The starting design was an 85-residue minibinder, with two helices and a serine-rich tail, directed against a DUF7684 domain-containing protein from Rubinisphaera. It had no reliably predicted position on the target, whose sequence may represent a single domain of that protein.

Target: MRRISNATDFELWLSQLDSPFKFSSPFSGHEFTVMIVAADANISHIDRNSLSKELVRQGCRYAVCTGYDCSKWDDSIDIAFLETDPEFSPRDERLVMTTWHENESLNDVALFFRNNTSFDSFRAQHFLALVLGGDETMCNAVHSALRSSFR

Starting design: QSSISESERERALESADPDIRGQNKKFQQFLKSFQKSSDSDEDFINDFKKDFNKFKLNPYREAIKELEESSSSSSSFSSSSFSSQ

All structures and outcomes here come from computation, and no affinity was measured. Every edit was made in the binder, on the best design so far.

## Variant 1: E10K, L13R, I64P

These edits replaced Glu10 and Leu13 in helix 1 and Ile64 in helix 2, none of which had assignable contacts. The modelled interface deteriorated, and the starting design was retained. The binder still lacked a credible placement, so contacts offered no explanation, although proline generally disrupts helices.

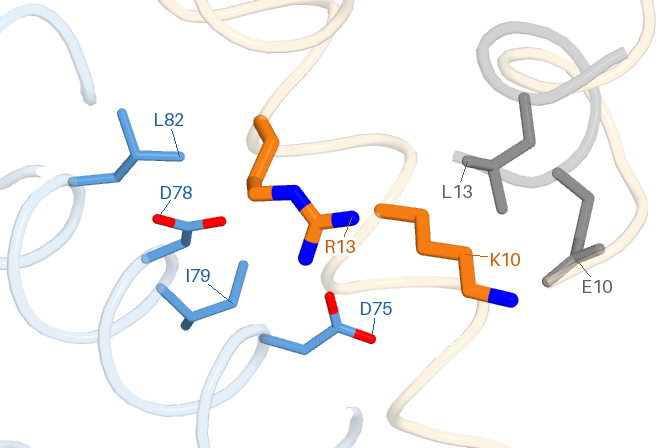
L13R and E10K near target Asp75, Asp78, Ile79 and Leu82, with the earlier binder superposed on the variant's pose, old side chains gray, new ones orange and target residues blue. Throughout, dashed lines are the polar contacts of just the one model drawn; the text counts only contacts that most of the models share.

## Variant 2: L13I, N53K, Y60F

Leu13 in helix 1 and Asn53 and Tyr60 in helix 2 likewise had no defined partners. With these edits the modelled interface improved, and the variant became the best design so far.

A definite pose emerged. Ile13 rested against target Ile79, and Phe60 against Asp75, Asp78 and Ile79. Lys53 lay along target Leu95 and Met97, formed a salt bridge with Asp78 and hydrogen-bonded to Thr98. Lysine plausibly suited this site because its hydrocarbon stem can cover nonpolar residues while its tip reaches an acid, but no edit was isolated.

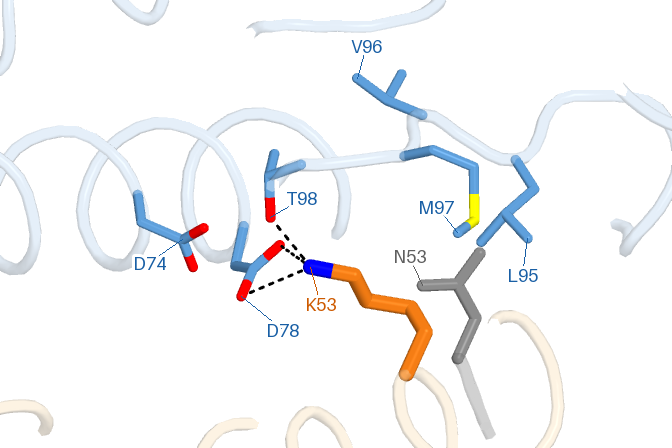
N53K beside target Asp74, Asp78, Leu95, Met97 and Thr98.

## Variant 3: K32R, Q35L, F60Y

In helix 1, Lys32 had formed a salt bridge with target Glu104, and Gln35 had grazed Asn116. Phe60 had covered target Asp75, Asp78 and Ile79. The modelled interface deteriorated, and the edits were discarded. The pose became uncertain again. The restored hydroxyl at position 60 may have fitted poorly against the target helix, though either accompanying edit could have been responsible.

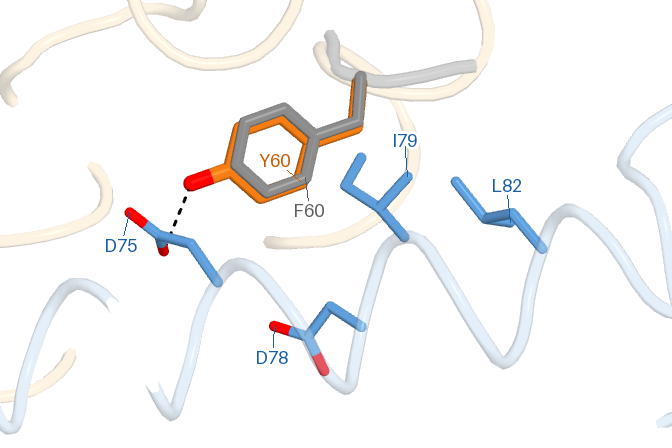
F60Y beside target Asp75, Asp78, Ile79 and Leu82.

## Variant 4: S2V, Q35R, E68I

Ser2, in the N-terminal loop, had brushed target Glu83, Pro86 and Phe88. Gln35 had only just reached target Asn116, and Glu68 in helix 2 had leaned on Phe88. The result was a poorer modelled interface, so variant 2 remained the best design so far. The binder could no longer be placed reliably, which the modest original contacts did not explain.

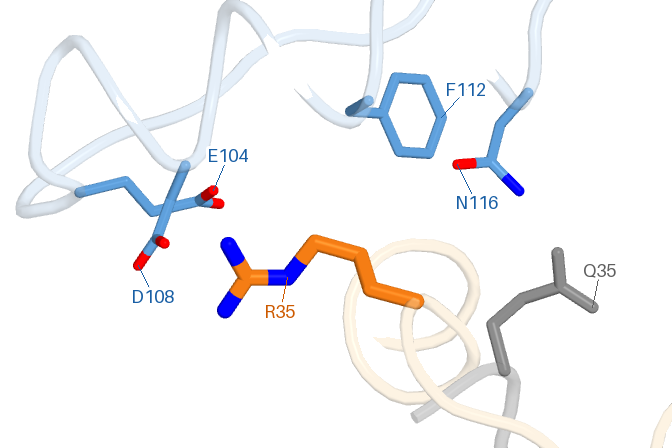
Q35R near target Glu104, Asp108, Phe112 and Asn116, with the variant superposed on the earlier pose.

## Variant 5: E6D

Glu6 in helix 1 had made a hydrogen bond to target Asn49 and a salt bridge with target Lys53. Shortening it left the modelled interface essentially unchanged, and the edit was not adopted. Asp6 kept the hydrogen bond and met target Ile46, but gave up the salt bridge, while binder Arg9 lost its hydrogen bond to Asn49. The gains and losses apparently balanced.

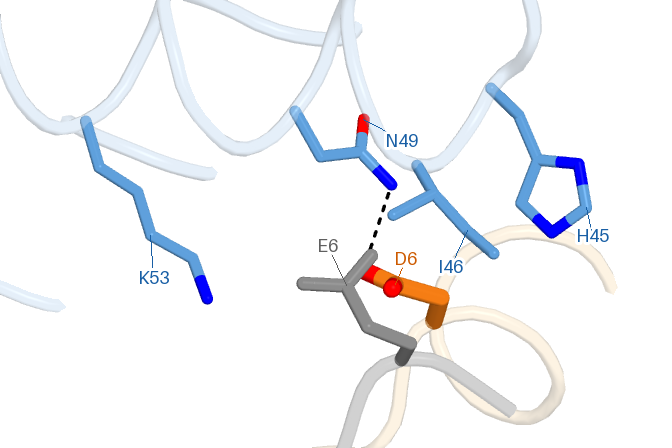
E6D among target His45, Ile46, Asn49 and Lys53.

## Variant 6: I4L, F27Y, K49N

Ile4, in the N-terminal loop, had lain against target Glu83 and Phe88, with a backbone hydrogen bond to Glu83. Phe27 in helix 1 had no persistent partner. Lys49 in helix 2 had contacted target Met97 and hydrogen-bonded to the Asn116 backbone. The modelled interface improved, and all three edits were carried forward.

Leu4 preserved the loop's contacts, Tyr27 reached target Met97 and Thr99, and Asn49 retained only the Met97 contact. Binder Lys53 gained a hydrogen bond to the backbone of target Val96, although some contacts elsewhere were lost. Closer engagement of the target strand around Met97 may have helped, but the edits' contributions could not be separated.

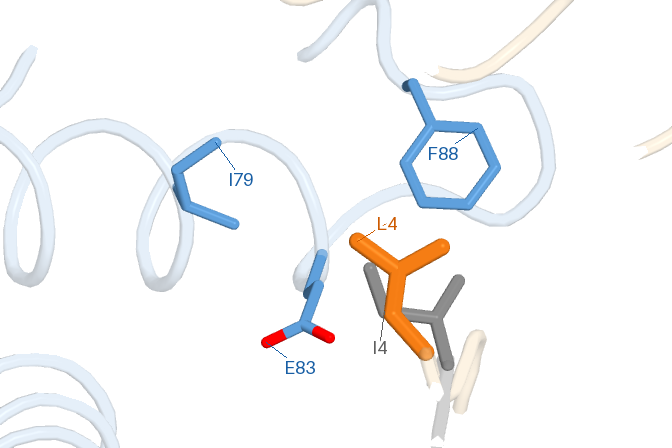
I4L beside target Ile79, Glu83 and Phe88.

## Variant 7: K50M

Lys50 in helix 2 had formed a salt bridge with Asp120 in a target loop. When it became methionine, the modelled interface deteriorated, and the lysine was kept. Met50 settled against target Asp92 and Leu95 but could not pair with an acid. Because this edit stood alone, it suggested that positive charge was worth more here than added nonpolar contact.

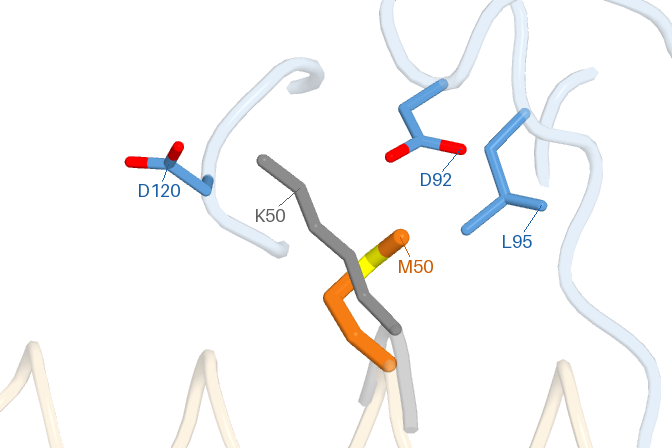
K50M among target Asp92, Leu95 and Asp120.

## Variant 8: S2V, R9K, Q35M

Ser2 had hydrogen-bonded to the backbone of target Asp85 and Pro86. Arg9 in helix 1 had lain across target Asn49 and Ile79, paired with Glu83 and hydrogen-bonded to the Ser76 backbone. Gln35 had touched target Asn115. Together the edits worsened the modelled interface, leaving variant 6 as the best design so far.

Val2 still touched target Pro86 and Phe88 but made no hydrogen bonds. Lys9 kept the salt bridge but not the bond to Ser76, and Met35 moved to target Asn116. The missing hydrogen bonds were a plausible cause, as was the loss of contact between binder Gln28 and Lys32 and target Phe112.

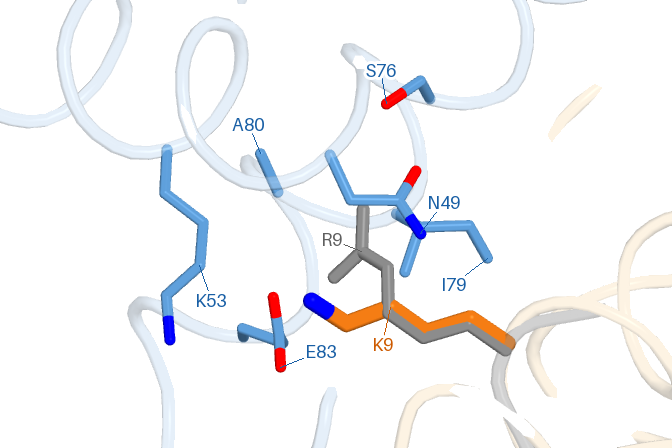
R9K among target Asn49, Lys53, Ser76, Ile79 and Glu83.

## Variant 9: E6D, N24A, Q28K

Glu6 had contacted target Ile46 and Asn49. Further along helix 1, Asn24 and Gln28 had both hydrogen-bonded to the backbone of target Trp100, with Gln28 also touching His101 and Phe112. This combination improved the modelled interface and became the best design so far.

Asp6 kept the same partners. Ala24 and Lys28 both rested on Trp100, and only Lys28 retained the hydrogen bond. Salt bridges appeared from binder Arg21, Lys32 and Lys50 to target Asp75, Glu104 and Asp92, respectively, while binder Lys25 lost its pairing with Glu104. Since E6D alone had been neutral earlier, the gain more likely arose from the edits near Trp100.

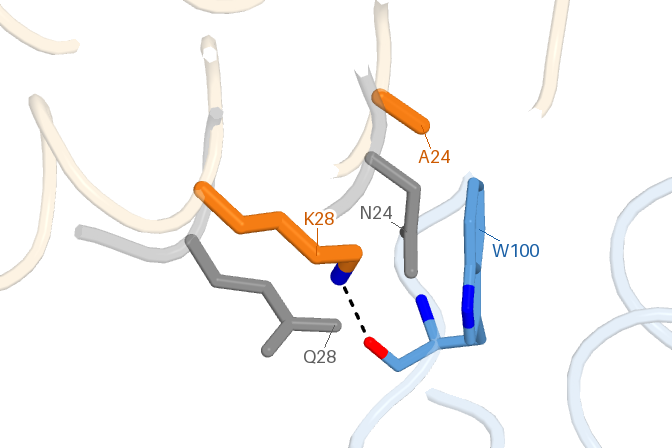
Q28K and N24A beside target Trp100, with the earlier binder superposed on the variant's pose.

## Variant 10: S15I

Ser15 in helix 1 had made no lasting contact with the target. On its replacement, the modelled interface improved markedly, and the edit was carried forward. Ile15 did not touch the target either. Binder Tyr27 came to rest on target Trp100, and the Lys32 salt bridge to target Glu104 disappeared. These changes hardly explained so large a gain, and the isoleucine may have acted indirectly by stabilizing the binder's fold.

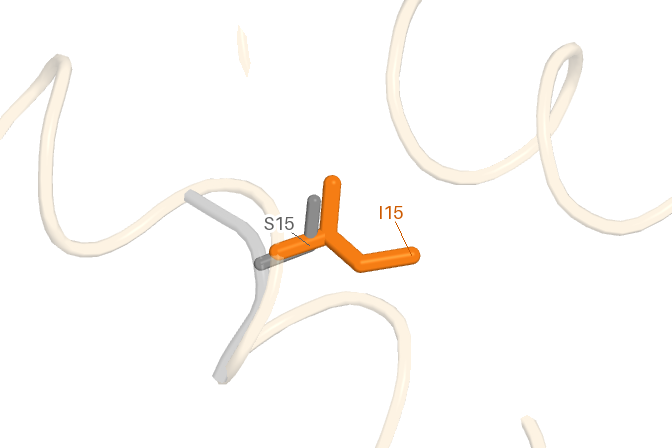
S15I, with no target residue near enough to be drawn.

## Variant 11: K56F

Lys56 in helix 2 had formed salt bridges with target Asp74, Asp75 and Asp78. The modelled interface deteriorated sharply, and the edit was rejected. Phe56 found no steady partner, and binder Tyr27 and Phe52 lost contact with target Trp100. An uncharged ring cannot complement clustered carboxylates, so the lysine had probably anchored the helix and helped position its neighbours.

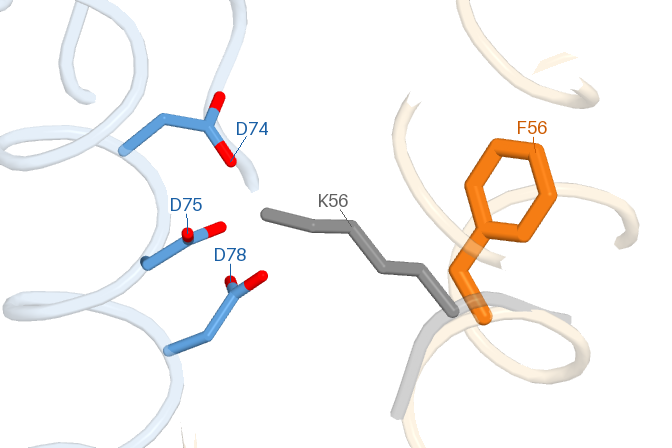
K56F facing target Asp74, Asp75 and Asp78.

## Variant 12: Y27F, K28Q, F60W

Tyr27 and Lys28 had both lain against target Trp100, and Phe60 against Asp75, Asp78 and Ile79. A large deterioration of the modelled interface followed, and variant 10 remained the best design so far.

Phe27 made no stable contact, whereas Gln28 kept the hydrogen bond to the Trp100 backbone. Trp60 reached target Leu82 but left Asp78. Binder Ile13 lost target Asp75 and Ile79, and Ala24 lost Trp100. The larger ring may have crowded helix 1 away, although the two reversions could also have contributed.

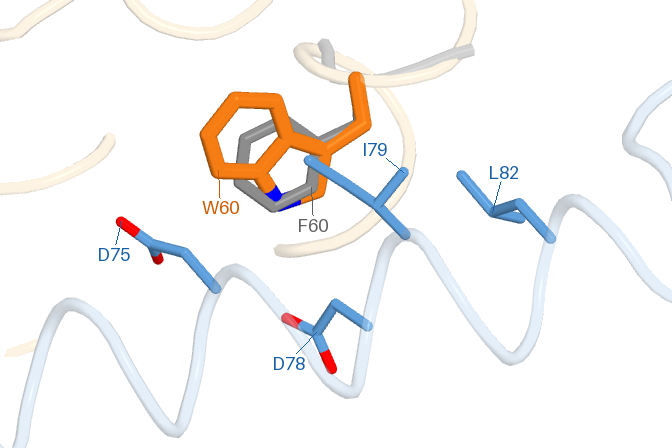
F60W beside target Asp75, Asp78, Ile79 and Leu82.

## Variant 13: N46M, F52Q, L57M

In helix 2, Asn46 had hydrogen-bonded to target Asn116 and the Ser118 backbone. Phe52 had touched target Trp100, and Leu57 had nestled against Asp78, Phe81 and Leu82. The modelled interface became far worse, and none of the edits was kept. No dependable pose remained. Removing a polar anchor and an aromatic contact while reshaping a hydrophobic one may have been too disruptive.

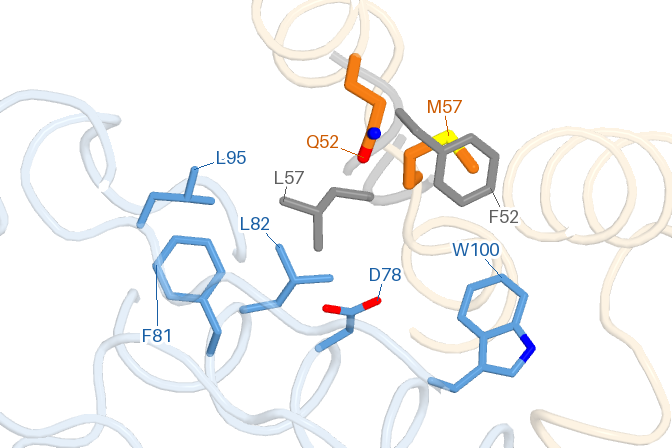
L57M and F52Q near target Asp78, Phe81, Leu82 and Trp100, with the variant superposed on the earlier pose.

## Variant 14: K28F, L57M, I64V

Lys28 had hydrogen-bonded to the backbone of target Trp100, Leu57 had contacted Asp78, Phe81 and Leu82, and Ile64 had rested on Phe88. Here the modelled interface deteriorated greatly, and the edits were dropped.

Phe28 touched target Thr99 and Trp100 without a hydrogen bond, Met57 missed Phe81, and Val64 kept Phe88. Binder Tyr27 and Phe52 also parted from Trp100. The ring at position 28 may have displaced them, and methionine may have fitted less snugly than branched leucine, but neither effect was isolated.

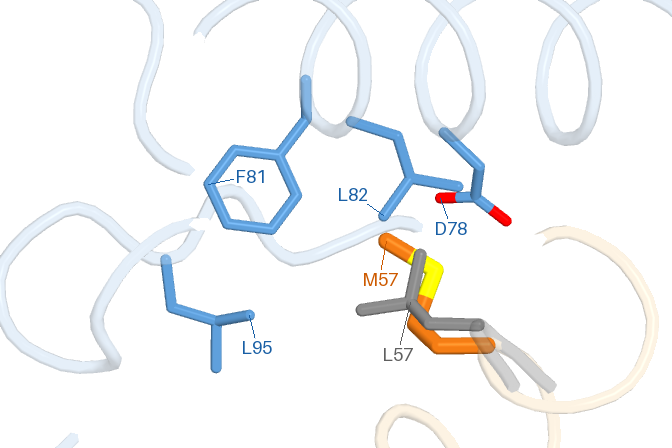
L57M among target Asp78, Phe81, Leu82 and Leu95.

## Variant 15: E42I, N46Y, K56V

Glu42 in helix 2 had skimmed target Asn115 and Asn116. Asn46 had hydrogen-bonded to target Asn116 and Ser118, and Lys56 had paired with the aspartate cluster. These edits caused a steep decline in the modelled interface and were not retained. The binder's position became indeterminate. Given variant 11, losing the charge at position 56 was a likely contributor, perhaps compounded by bulk at position 46.

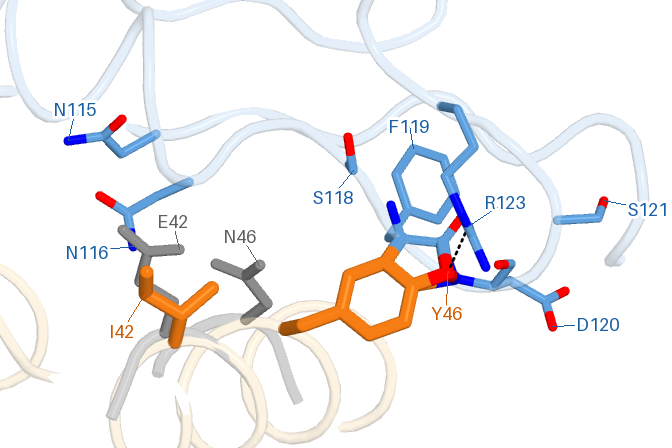
N46Y and E42I near target Asn115, Asn116, Ser118 and Asp120.

## Variant 16: I45L, K53H, L57N

Ile45 in helix 2 had lightly touched target Asn116. Binder Lys53 had paired with target Asp74 and Asp78 and hydrogen-bonded to Thr98, while Leu57 had covered Phe81 and Leu82. The modelled interface deteriorated substantially, and the edits were rejected.

The pose shifted. Leu45 and Asn57 had no consistent partners, His53 touched only target Leu95 and Met97, and binder Ala24 and Tyr27 left Trp100. Histidine, shorter and mostly uncharged, probably could not replace the salt bridges, and polar asparagine was presumably ill suited to the hydrophobic patch.

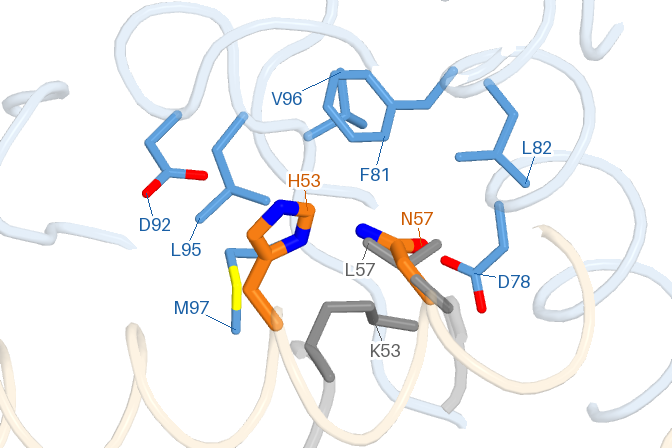
K53H and L57N among target Asp78, Phe81, Leu82, Leu95 and Met97.

## Final design

Variant 10 was the best overall, with a confidently modelled interface that was much improved over the start. It carried I4L, E6D, L13I, S15I, N24A, F27Y, Q28K, K49N, N53K and Y60F.

Final design: QSSLSDSERERAIEIADPDIRGQAKKYKQFLKSFQKSSDSDEDFINDFNKDFKKFKLNPFREAIKELEESSSSSSSFSSSSFSSQ

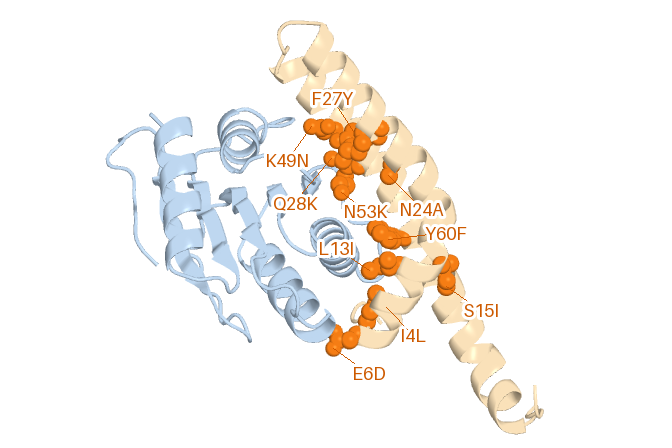
The final complex, with the target pale blue, the binder pale orange and side chains differing from the start as orange spheres.

## What the predictions favor

The predictions favored long, positive side chains facing the target's acids: binder Lys56 and Lys53 at the cluster of Asp74, Asp75 and Asp78, and Lys50 between Asp92 and Asp120. Single edits supported positions 50 and 56 directly. Isoleucine at position 15 was also favored on its own, despite lying outside the interface.

The remaining preferences rested on combined edits or on contacts alone. Nonpolar binder Ile13, Leu57 and Phe60 covered the target helix around Ile79, Phe81 and Leu82, and Leu4 and Ile64 met target Phe88. Binder Ala24, Tyr27, Lys28 and Phe52 surrounded target Trp100. At the edges, the models used hydrogen bonds from binder Asn46 to target Asn116 and Ser118, and a salt bridge from binder Arg9 to target Glu83.

The predictions argued most clearly against replacing the lysines at positions 50 and 56 with hydrophobic residues. More tentatively, they disfavored histidine at 53, methionine or asparagine at 57, tyrosine or tryptophan at 60, phenylalanine at 28 and bulky residues at 46.